A binder for this site on a bacterial YbjN domain-containing protein has to handle two kinds of chemistry. The target's strands expose greasy isoleucine, leucine and tryptophan side chains, while nearby glutamines, serine and threonine need hydrogen-bond partners if they are covered.

The target sequence: MNNEKLQEIYASVGDSIQGKLGAWQFQVKDVTLISLTDTQHNRMRIISPIAESKDITDDLLKAAMVANFHTALDVKYAITNGVLWSVYTHPLKELSEDQVRDALSQVYKANVNFGSTFTSTALTFPAGTSTDKETVKKPKSSLKKKKA

The starting nanobody: EVQLVESGGGLVQPGGSLRLSCAASGFLFISYAMSWVRQAPGKGLEWVATINGYFGTTYYVDSVKGRFTISRDNAKKSLYLQMNSLRAEDTAVYYCARVSRPPGKDPREAEFDHRGQGTLVTVSS

All structures and binding outcomes here are predictions, with no experimental measurements behind them. Residues are numbered sequentially along each chain, without an antibody scheme. Each mutant is made from, and compared with, the best design so far: the incumbent.

## Mutant 1: I30F

The binder's I30, in CDR1, rests against target P49 and W85. With a change to phenylalanine, affinity will probably decrease, so the starting design stays.

The mutant has no reliable bound pose to inspect. One possibility is that a rigid ring is too large for the space isoleucine fills.

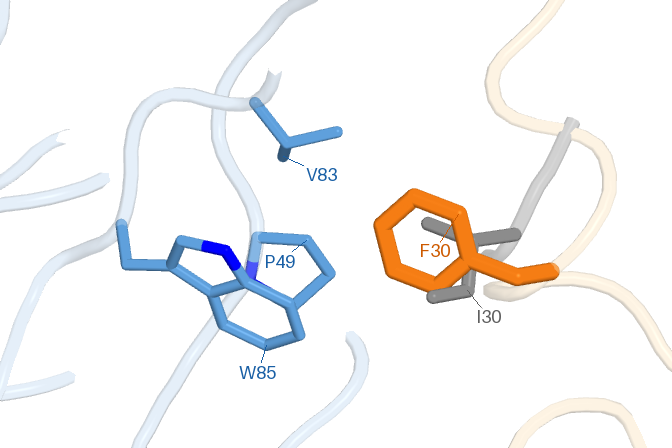
I30F beside target P49, V83 and W85, with the old side chain gray, the new one orange and target residues blue. Each close-up shows one of several predicted models, with close polar atoms joined by dashes; the text follows the consensus of the predictions, so the two can differ.

## Mutant 2: L28I, Y54F, P102I

In CDR1, L28 lies against target P49, I50 and A51. CDR2's Y54 covers target I34, I47 and W85, and CDR3's P102 meets target Q27. There is reason to expect that these mutations together make binding neither stronger nor weaker, and they are not kept.

In a shifted pose, I28 and F54 retain those partners, and F54 adds target L36 and a backbone hydrogen bond to Q25. CDR3 gains some contacts and loses others. The tyrosine hydroxyl may be dispensable.

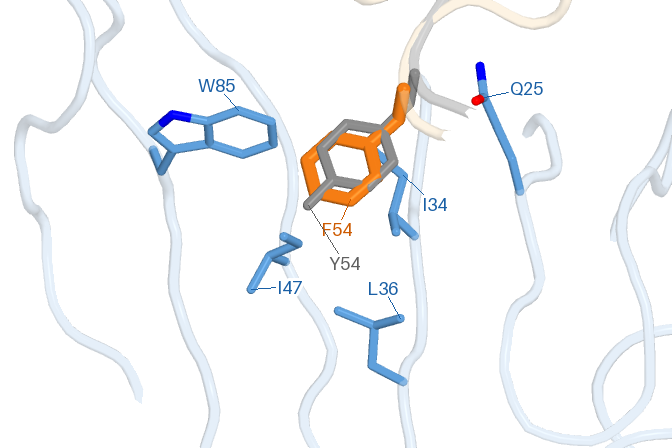
Y54F among target Q25, I34, L36, I47 and W85.

## Mutant 3: S31N, Y54L, P102L

The backbone of CDR1's S31 hydrogen-bonds to target T32, while Y54 covers the hydrophobic patch and P102 meets target Q27. With all three mutations in place, the binder is predicted to fall far short of the incumbent.

No dependable pose emerges. Losing the ring at binder position 54 is a plausible cause, but the mutations cannot be separated.

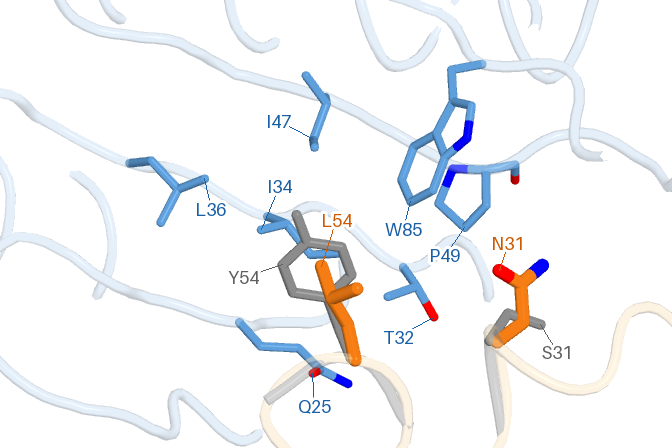
Y54L and S31N laid onto the earlier pose, near target T32, I34, I47 and W85.

## Mutant 4: A33D

CDR1's A33 makes no consistent contact with the target. The computed verdict on aspartate here: probably a better binder, and the new incumbent.

D33 hydrogen-bonds to target Q18, and the binder's N52 gains a bond to target Q25. A carboxylate can accept hydrogen bonds from glutamine amides, which likely puts an idle position to work.

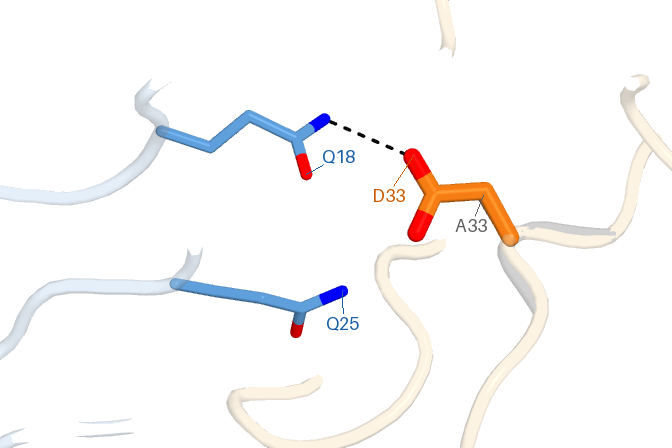
A33D near target Q18 and Q25, with the old binder laid onto the new pose.

## Mutant 5: R98D

R98, at the base of CDR3, also lacks a steady target partner. Reversing its charge is predicted to disfavor complex formation, so arginine stays.

D98 only grazes target K146, while the binder loses D33's bond to target Q18 and CDR3 contacts with target T32 and Q27. The arginine may support the binding loops from behind.

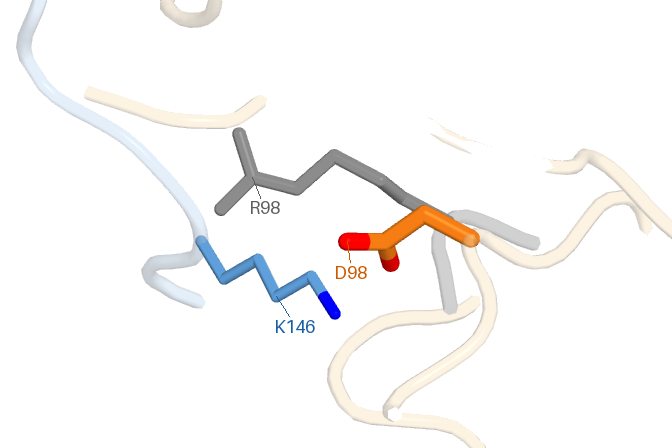
R98D with target K146.

## Mutant 6: Y54N, F55L, P103N

Next to Y54 and its hydrophobic patch, the binder's F55 spans target A23, W24, Q25, I34 and L36. CDR3's P103 touches target S16 and Q27, with a backbone bond to the serine. If all three change, affinity is expected to drop, and the incumbent holds.

The pose moves. N54 keeps only target I34, L55 loses target L36, and N103 just brushes target S16. A small polar residue probably covers the patch poorly, though any of the mutations could contribute.

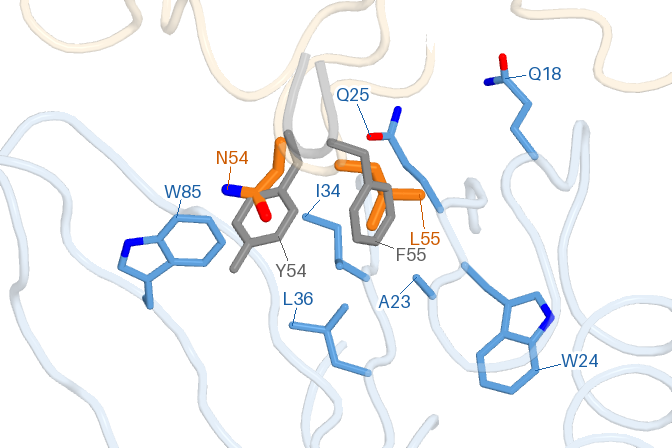
F55L and Y54N near target A23, W24, Q25, I34, L36 and W85.

## Mutant 7: R101N

CDR3's R101 leans on target Q27 and hydrogen-bonds to T32. We can expect asparagine to leave binding about as strong as before, so it is not adopted.

N101 still meets target Q27 and bonds to the backbone of target D30 instead. One polar contact seems to replace another.

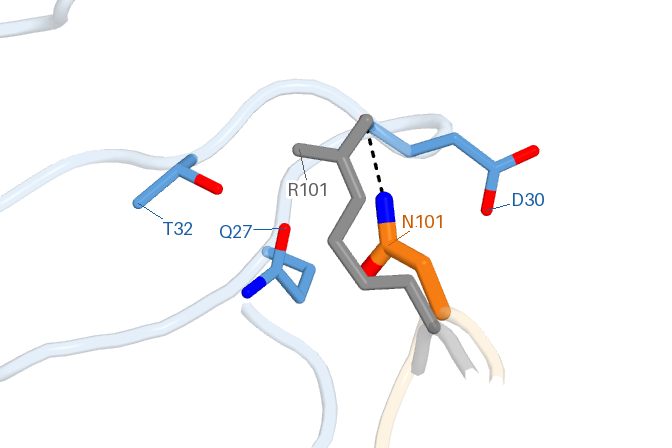
R101N with target Q27, D30 and T32.

## Mutant 8: Y54S

This time Y54, lying over target I34, I47 and W85, changes alone. With serine in place, the modelled binder appears to underperform the incumbent by a wide margin.

It cannot be placed on the target with confidence. Serine offers a hydroxyl without a ring, so together with the phenylalanine mutant it suggests that broad nonpolar coverage matters here.

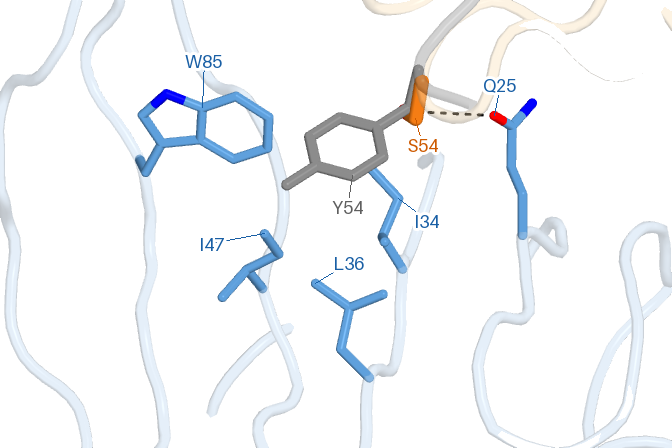
Y54S with target Q25, I34, L36, I47 and W85.

## Mutant 9: L28W, G53A, P103T

L28 sits against target P49, I50 and A51, CDR2's G53 skims target Q25, and P103 engages target S16 and Q27. In the prediction, this trio strongly disfavors complex formation, and it is discarded.

There is no trustworthy pose to explain why. Tryptophan could crowd leucine's site, or alanine could strain a turn that needs glycine.

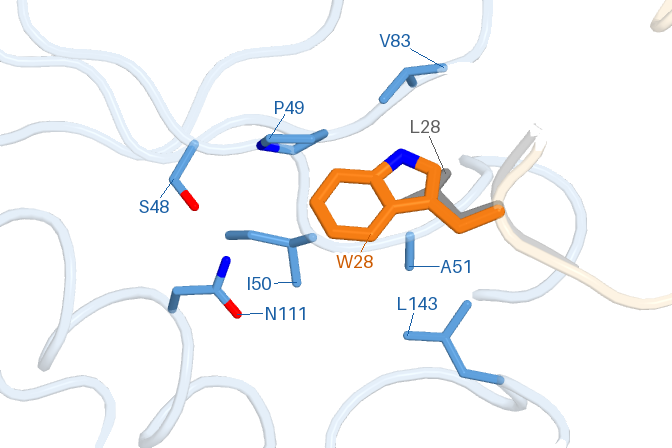
L28W laid onto the earlier pose, with target residues including P49, I50 and A51.

## Mutant 10: N52D

CDR2's N52 hydrogen-bonds to target Q18 and Q25. The forecast for aspartate: probably a neutral change, so asparagine remains.

D52 barely reaches either glutamine, but the binder's D33 picks up a bond to target Q25, which may compensate.

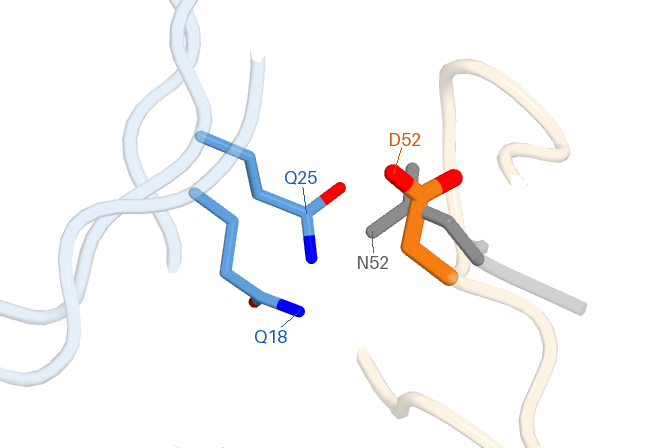
N52D with target Q18 and Q25.

## Mutant 11: L28W, S31N, R101K

L28 contacts target P49 through A51, S31 now lightly touches target Q25, T32 and P49, and R101 meets target Q27 and T32. Given these mutations, predicted affinity falls steeply, leaving the incumbent in place.

No convincing complex results. L28W and S31N have each appeared in another heavy loss, making both suspects, although neither has been tested alone.

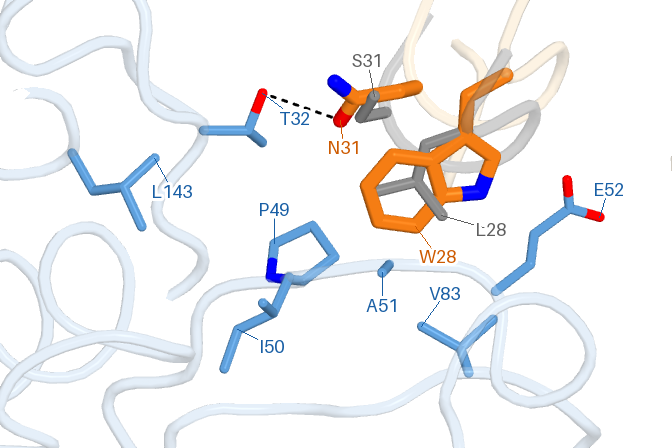
L28W and S31N with target residues including T32, P49, I50 and A51.

## Mutant 12: F55L

F55 stretches from target A23, W24 and Q25 across to I34 and L36. There is reason to expect that leucine makes binding stronger, and this mutant becomes the incumbent.

L55 gives up target I34 and L36 but adds a backbone hydrogen bond to target Q25, where the binder's D33 also replaces N52 as a partner. The smaller side chain may let CDR2 settle better against the strand. In mutant 6, the accompanying mutations probably masked this benefit.

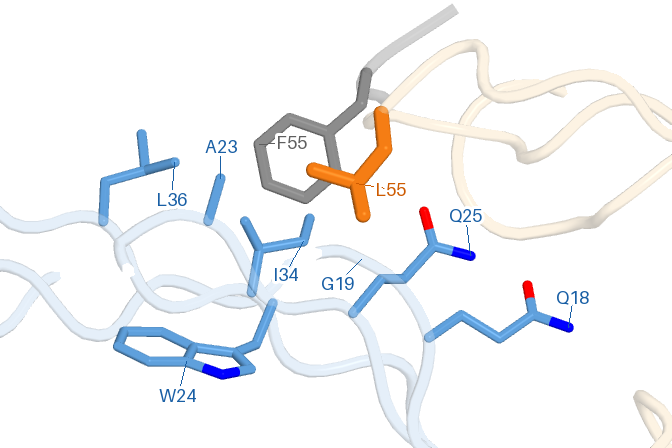
F55L with target Q18, G19, A23, W24, Q25, I34 and L36.

## Mutant 13: R101Y, P102I, G104T

In the incumbent's CDR3, R101 has no lasting target contact. P102 touches target S16 and Q27, with a backbone bond to S16, which G104 also brushes. With these mutations in place, the design is predicted to outbind the incumbent, and it takes over.

The pose adjusts. I102 keeps the backbone bond and lies against target Q18, T104 contacts target I17 and bonds to its backbone, and Y101 merely skirts target D15 and S16. The binder's Y59 replaces N52 in bonding to target Q18. A better fit along this target loop may explain the joint gain.

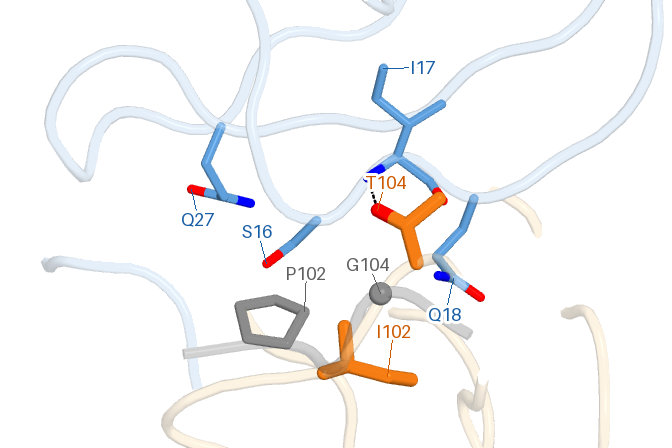
P102I and G104T with target S16, I17, Q18 and Q27.

## Mutant 14: Y101R

This mutation restores arginine where Y101 grazes target D15 and S16. The computed reading: probably neutral, so tyrosine is retained.

R101 only brushes target S16, and as the pose shifts, the binder's K105 replaces T104 against target I17. The previous gain therefore probably comes from P102I, G104T or both.

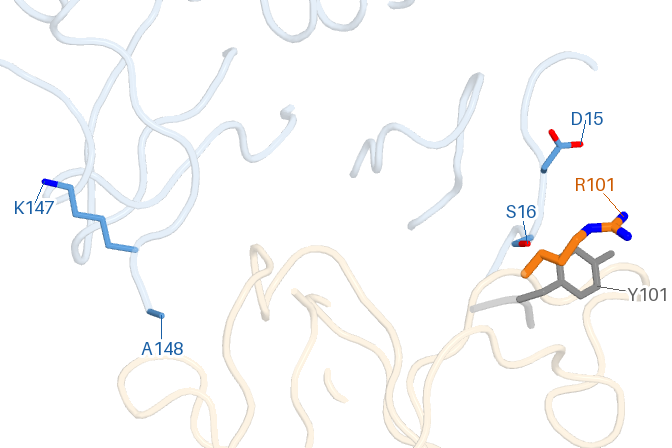
Y101R with target D15, S16, K147 and A148.

## Mutant 15: P107T

CDR3's P107 makes only glancing contact with target Q18. Threonine is expected to disfavor complex formation, so proline stays.

T107 finds no steady partner, the pose moves, and the binder's I102 loses target Q18. Proline's restricted backbone may help hold the loop in shape.

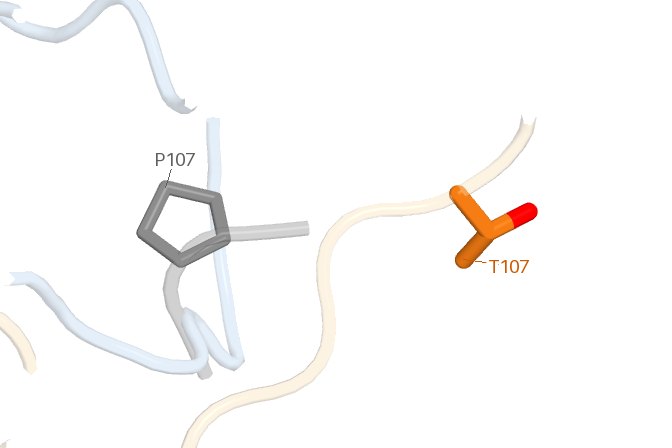
P107T with the old binder laid onto the new pose and no target residue close enough to draw.

## What this target wants

The best design is mutant 13, carrying A33D, F55L, R101Y, P102I and G104T. It is predicted to bind far better than the start, with moderate confidence in the modelled interface.

Its sequence: EVQLVESGGGLVQPGGSLRLSCAASGFLFISYDMSWVRQAPGKGLEWVATINGYLGTTYYVDSVKGRFTISRDNAKKSLYLQMNSLRAEDTAVYYCARVSYIPTKDPREAEFDHRGQGTLVTVSS

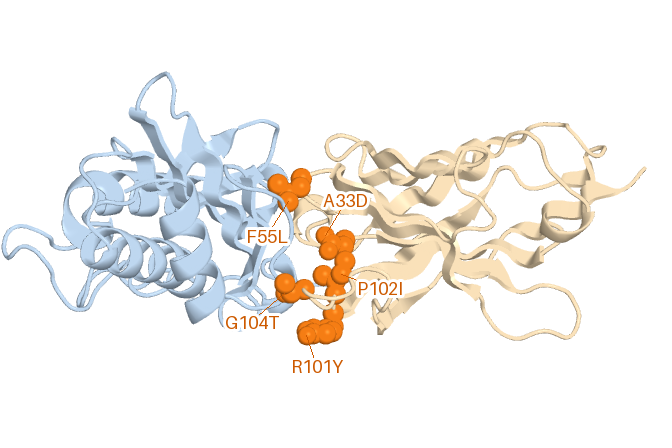
The final complex, with the target pale blue, the binder pale orange and side chains that differ from the start as orange spheres.

The predictions favor an aromatic ring at binder position 54, over target I34, L36, I47 and W85, and medium aliphatic side chains at binder positions 28 and 30, around target P49. At binder position 55, they prefer leucine to phenylalanine.

Around that core, they favor hydrogen-bond partners: D33 for target Q25, Y59 for target Q18, and the I102 and T104 pair along target S16 to Q18. The binder's K77 keeps a salt bridge to target E52, though its value is untested, and binder position 101 tolerates several side chains.

They argue against a small polar residue at binder position 54, phenylalanine at 30 and, less certainly, tryptophan at 28 or asparagine at 31. They also favor keeping the binder's R98 and P107, which hardly touch the target but may position the residues that do.